Client: The target is bacterial D,D-heptose 1,7-bisphosphate phosphatase: MKLIILDRDGVINHDRDDFVKSPEEWQPITGSLDAIALLSQAGYTLAVASNQSGIARKYFTVQTLNEMHSKMHKLVRQAGGEISGIWYCPHSAEHKCNCRKPKSGMIIDILQRFNAEAEETWLVGDSLRDLQAIAHVGGKSALVKTGKGLKTLENEENKLPEHTLVFDDLMAFAQFVIQDE

The starting minibinder is: PKVVSVSAEIVDGFLLIFATREDGSLYTLFLRVEEEEDGSFQVLESSLSLAREFLEEIGVEVAEFPAVYEEDGEIKTATWALDIDGRLYKLN

Consultant: Every structure and binding verdict here comes from prediction rather than measurement.

Client: The first mutant is Leu26Asn/Thr28Ile/Phe30Thr, on the binder's third strand, whose backbone pairs with target Tyr88, Ile86 and Ser84. Leu26 touches target Val62 and Tyr88, while Phe30 covers target His73 and Ile83 through Ile86. Would you call the result a stronger or weaker binder?

Consultant: Stronger, by prediction, so it becomes the working design. Asn26 hydrogen-bonds to target Tyr88, Ile28 rests against target His69 and Ile86, and Thr30 trades most of the ring's contacts for a hydrogen bond to the target's Ile83 backbone. The new hydrophobic contact may help, but this mutant alone cannot apportion credit.

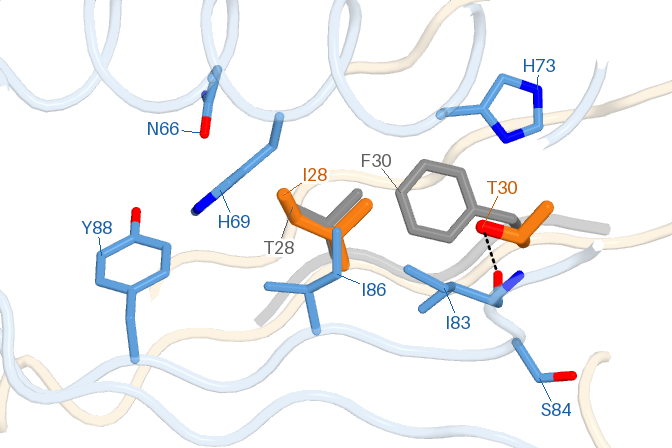
Phe30Thr and Thr28Ile, with old side chains gray, new ones orange and target residues, including His69, His73 and Ile86, blue. Dashes in these pictures mark polar contacts in a single prediction; only those that persist from model to model count as bonds in the text.

Client: Binder Arg21 forms a salt bridge with target Asp109, Leu29 only grazes the target, and Thr30 has that bond to Ile83. Would Arg21Lys/Leu29Gln/Thr30Val be a stronger or weaker candidate?

Consultant: Neither; its predicted binding seems equivalent, so the working design stays. Lys21 keeps the bridge, Gln29 hydrogen-bonds to target Ser84 and Arg113, and Val30 loses the Ile83 bond. Gains and losses may cancel.

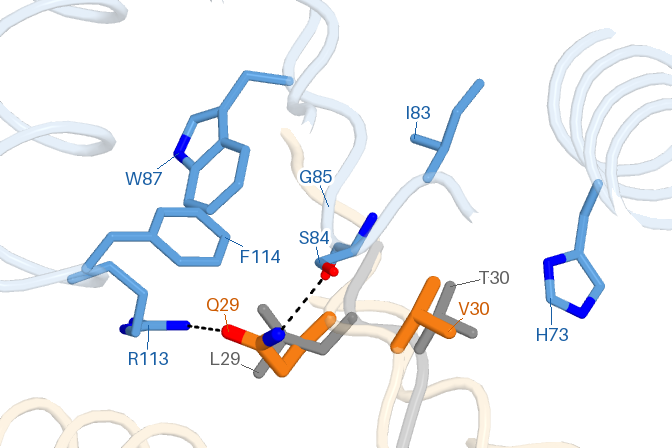
Thr30Val and Leu29Gln beside target Ile83, Ser84, Trp87 and Arg113.

Client: Binder Leu16 contacts target His73, Phe18 meets target Asn66, and Leu50, on the binder's helix, lies against target Arg113 and Phe114. Briefly, how does Leu16Phe/Phe18Met/Leu50Phe change binding?

Consultant: It severely erodes predicted binding. No reliable arrangement of the complex emerges, so contacts cannot explain why. The added rings might crowd the interface.

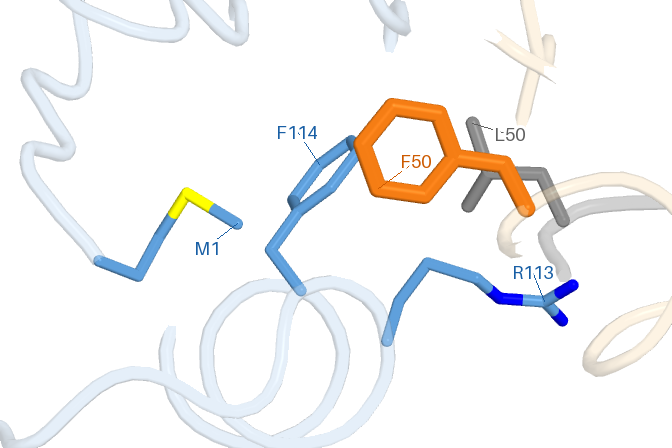
Leu50Phe with target Met1, Arg113 and Phe114.

Client: Binder Leu29 sits at the fringe of target Ser84, Trp87 and Arg113. Suppose someone swaps in Leu29Lys. Is that an upgrade?

Consultant: No, a large predicted downgrade, with no dependable placement of the binder. A positive charge near target Arg113 may be repelled, which would fit the tolerance of uncharged glutamine in the earlier combination.

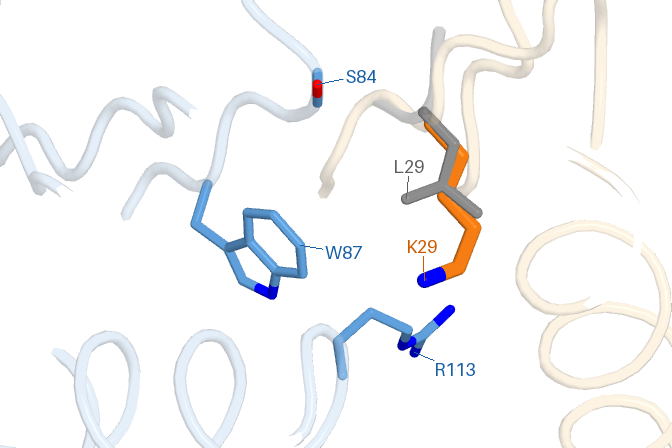
Leu29Lys laid onto the working design's pose, near target Ser84, Trp87 and Arg113.

Client: Consider Asp23Asn/Leu29Thr/Thr30Leu. Asp23, in a binder loop, has a backbone hydrogen bond with target His91; Leu29 makes little contact, and Thr30 engages target Ile83 and Ser84. Does this raise, lower or preserve binding?

Consultant: It lowers predicted binding sharply. The docking is too uncertain to read contacts from, and no single swap can be blamed.

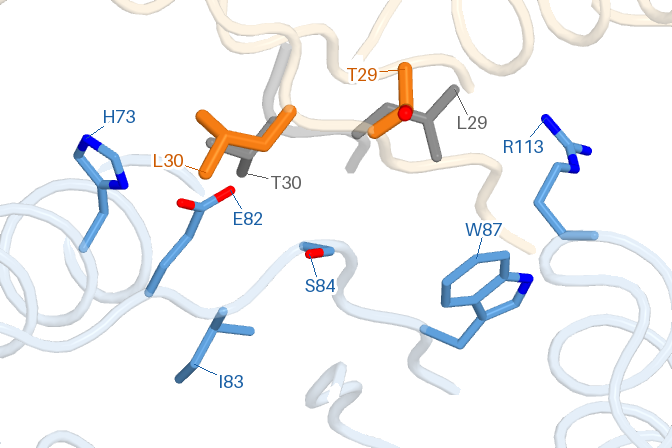
Thr30Leu and Leu29Thr overlaid on the working design's pose, with target His73, Ile83, Ser84 and Trp87.

Client: Tyr27, on the binder's third strand, leans against target Trp87 and Arg113. Is Tyr27Asp neutral for binding?

Consultant: No, it is predicted to be highly detrimental, leaving no trustworthy bound structure. An aromatic ring offers a broad surface to tryptophan and arginine. A short carboxylate probably cannot replace that, even with a charge complementary to arginine's.

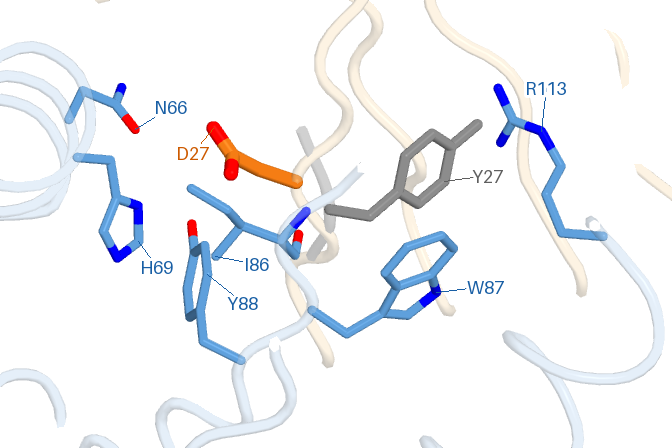
Tyr27Asp among target Ile86, Trp87, Tyr88 and Arg113.

Client: Glu9, on the binder's first strand, hydrogen-bonds to target Ser70, while Arg21 pairs with target Asp109 and Tyr27 covers target Trp87. Would Glu9Asp/Arg21Leu/Tyr27Pro bind more strongly or weakly?

Consultant: Far more weakly, by prediction, and its position on the target is unresolved. Leucine cannot form a salt bridge, proline tends to disrupt strands, and aspartate has less reach; any of these could contribute.

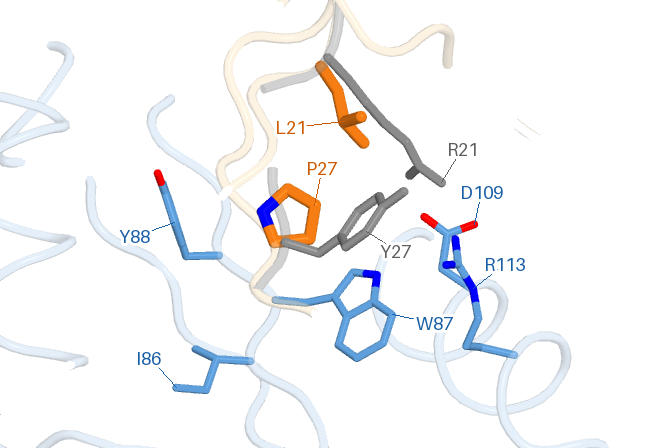
Tyr27Pro and Arg21Leu placed on the working design's pose, near target Trp87, Asp109 and Arg113.

Client: Binder Gly24 skims target Tyr88, Pro90 and His91. Binder Arg32 bridges to target Glu82 near Arg77, and Tyr27 still meets target Trp87 and Arg113. Is Gly24Ser/Tyr27Glu/Arg32His a stronger or weaker candidate?

Consultant: Much weaker, it seems from the prediction, which settles on no convincing complex. Losing the Tyr27 ring is a plausible cause, though the other swaps may share responsibility.

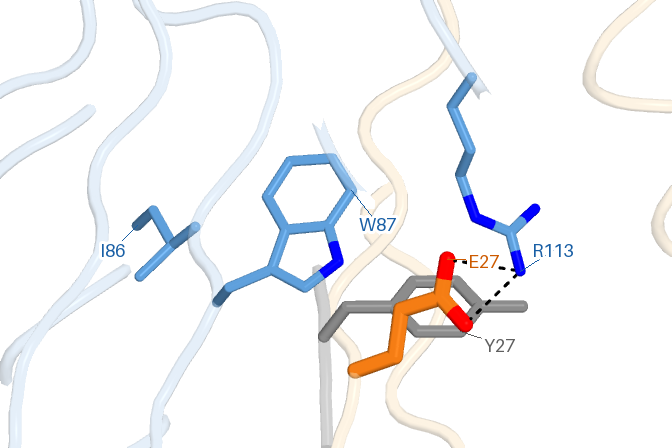
Tyr27Glu beside target Ile86, Trp87 and Arg113.

Client: Phe18, on the binder's second strand, rests on target Asn66. What does Phe18Gln do to binding?

Consultant: It greatly erodes computed binding, although Gln18 hydrogen-bonds to target Asn66 and Tyr88. Polar groups must give up water to form such bonds, so the gain probably falls short of what the ring's packing provides.

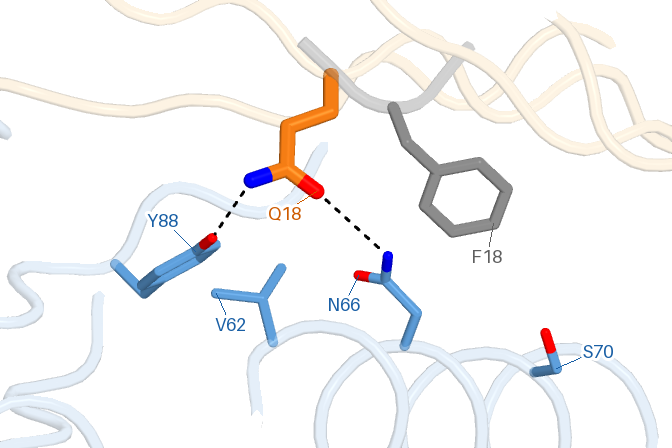
Phe18Gln with target Val62, Asn66, Ser70 and Tyr88.

Client: Binder Ile28 nestles against target His69 and Ile86. Would going back with Ile28Thr be an upgrade?

Consultant: No, a steep predicted downgrade. Thr28 keeps the backbone bond to target Ile86 but loses the side-chain packing, and binder Phe14 loses touch with target His73. This site appears to need the larger hydrophobic group, suggesting that Ile28 helps the first mutant.

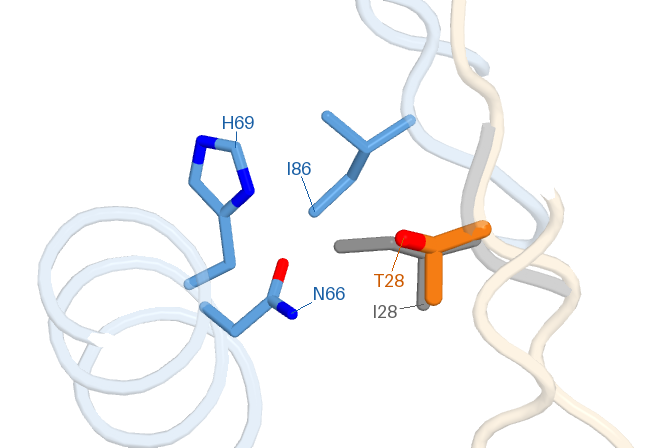
Ile28Thr near target Asn66, His69 and Ile86.

Client: Binder Asn26 holds target Tyr88 through both backbone and side chain. Does Asn26Tyr raise, lower or preserve binding?

Consultant: It lowers modelled binding a great deal. Tyr26 retains the backbone pairing and touches target Val62, Leu65 and Tyr88, but the side-chain hydrogen bond goes, as does binder Glu9's bond to target Ser70. Perhaps the bulk shifts how the binder sits.

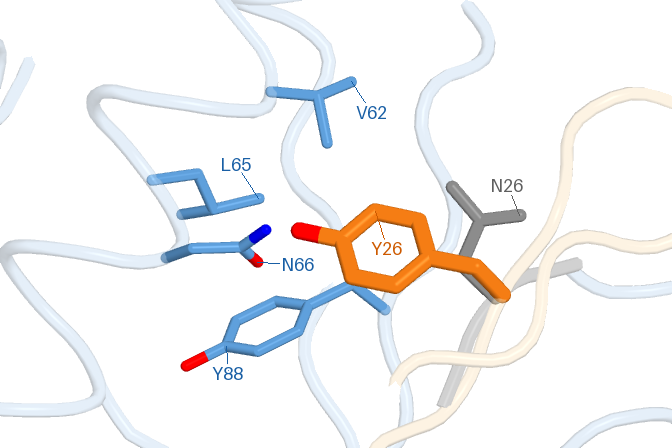
Asn26Tyr among target Val62, Leu65, Asn66 and Tyr88.

Client: Phe14, on the binder's second strand, lies across target His73, Arg77 and Glu82. Is Phe14Arg a neutral change?

Consultant: No, it is expected to be very detrimental. Arg14 gains a salt bridge to target Glu82, but leaves His73 and puts positive charge beside Arg77. Repulsion and the missing ring likely outweigh the bridge.

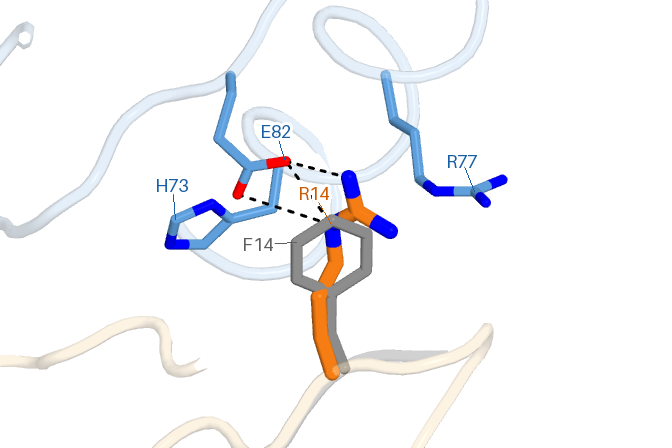
Phe14Arg with target His73, Arg77 and Glu82.

Client: Binder Thr30 bonds to the backbones of target Ile83 and Ser84. If Thr30Phe restores the starting residue, is the binder stronger or weaker?

Consultant: Stronger in the prediction, and this becomes the working design. Phe30 keeps the backbone pairing and spreads over target His73, Ser84, Gly85 and Ile86. Binder Leu29 also gains contact with target Trp87, and binder Glu53 with target Arg113. Broad packing seems worth more than threonine's hydrogen bond, so the first mutant probably improves despite losing this ring.

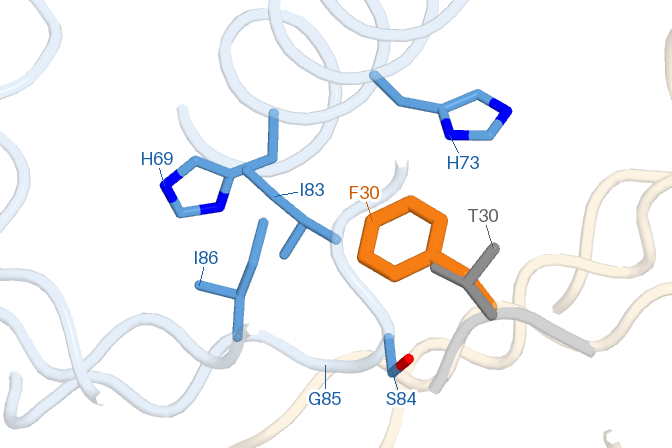
Thr30Phe beside target His73, Ser84, Gly85 and Ile86.

Client: Binder Phe14 contacts target His73, Arg77 and Glu82, Asn26 bonds to target Tyr88, and Glu57, on the binder's helix, bridges to target Arg113. Would Phe14Tyr/Asn26Gly/Glu57Asp be a stronger or weaker candidate?

Consultant: Stronger, it seems from the modelling, and all three swaps enter the working design. Tyr14 keeps the ring's contacts and adds hydrogen bonds to target Arg77 and Glu82. Gly26 preserves the backbone pairing, while Asp57 retains the bridge and lies against target Arg113. The hydroxyl plausibly suits its charged neighbors, but no swap's contribution is isolated.

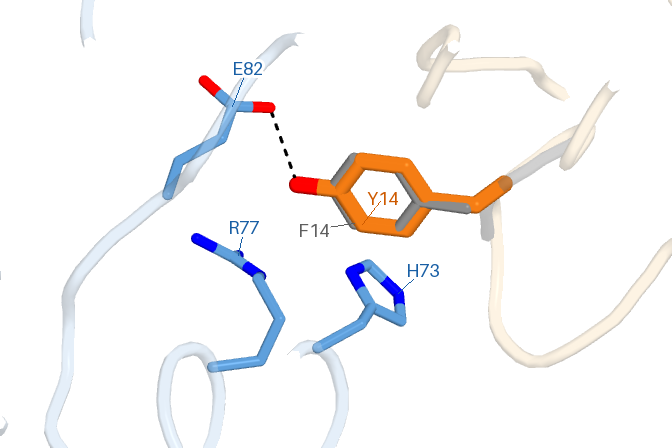
Phe14Tyr with target His73, Arg77 and Glu82.

Client: Ala19, on the binder's second strand, hardly reaches target Tyr88. How does Ala19Ile change binding?

Consultant: It leaves predicted binding about as is, and is not carried forward. Ile19 remains marginal to the interface, which may be why. Target Arg113 gains a salt bridge with binder Glu53 but loses contact with binder Tyr27.

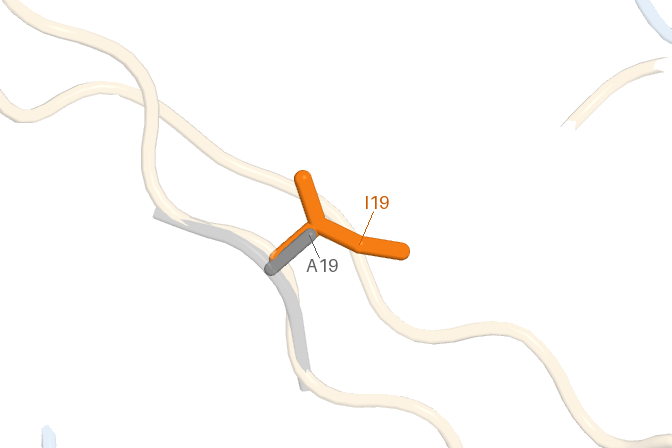
Ala19Ile, with no target residue close enough to be drawn.

Client: Binder Asp23 meets target His91, Tyr27 covers target Trp87 and Arg113, and Ile28 now touches target Asn66 and His69. Would Asp23Ser/Tyr27Lys/Ile28Asn be an upgrade?

Consultant: No, a major predicted downgrade. Ser23 keeps the backbone bond, Lys27 bridges to target Asp109 but sits near the positive Arg113, and Asn28 hydrogen-bonds to target His69. Trading packing for polar contacts is the likely cost, consistent with the single swaps at binder positions 27 and 28.

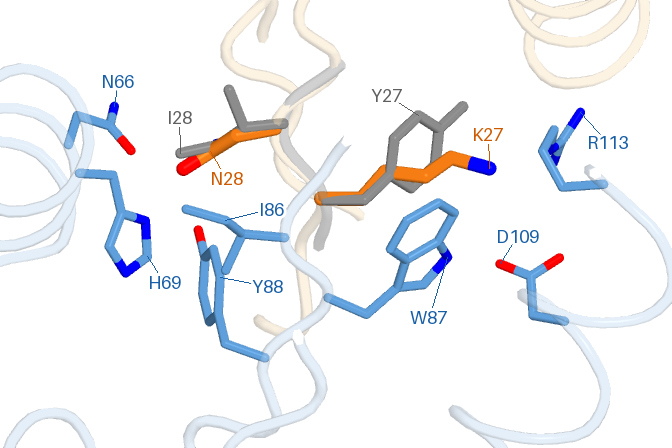
Ile28Asn and Tyr27Lys among target His69, Trp87, Asp109 and Arg113.

Client: Which design ranks highest overall?

Consultant: The one carrying Phe14Tyr/Leu26Gly/Thr28Ile/Glu57Asp relative to the start. It has a confidently modelled interface and far better predicted binding than the starting design: PKVVSVSAEIVDGYLLIFATREDGSGYILFLRVEEEEDGSFQVLESSLSLAREFLEDIGVEVAEFPAVYEEDGEIKTATWALDIDGRLYKLN

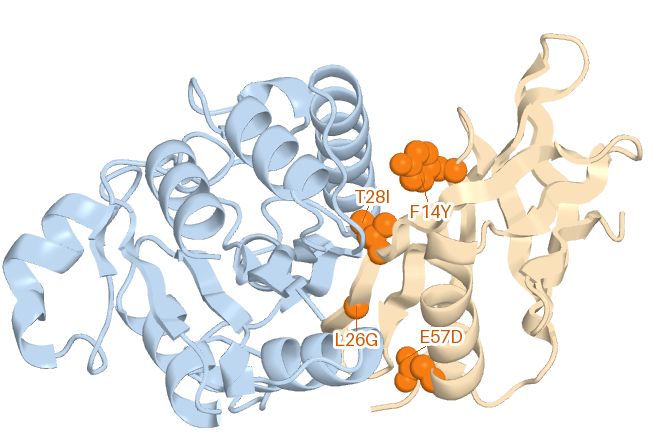
The whole final complex, with the target pale blue, the binder pale orange and the side chains that differ from the start as orange spheres.

Client: What does this target want from a binder?

Consultant: The predictions favor a strand whose positions 26, 28 and 30 pair with the backbones of target Tyr88, Ile86 and Ser84. Around it, they favor hydrophobic isoleucine at binder position 28 and aromatic rings at 14, 18, 27 and 30, with tyrosine at 14 able to bond to target Arg77 and Glu82. Binder position 26 can do without a side chain. The best design also keeps a positive residue at 21 facing target Asp109 and an acidic one at 57 facing target Arg113, though neither is tested alone.

The predictions disfavor a bulky ring at binder position 26, positive charge at 14 or 29 beside the target's arginines, and polar replacements for the packing side chains at 18, 27 and 28, even when these add hydrogen bonds.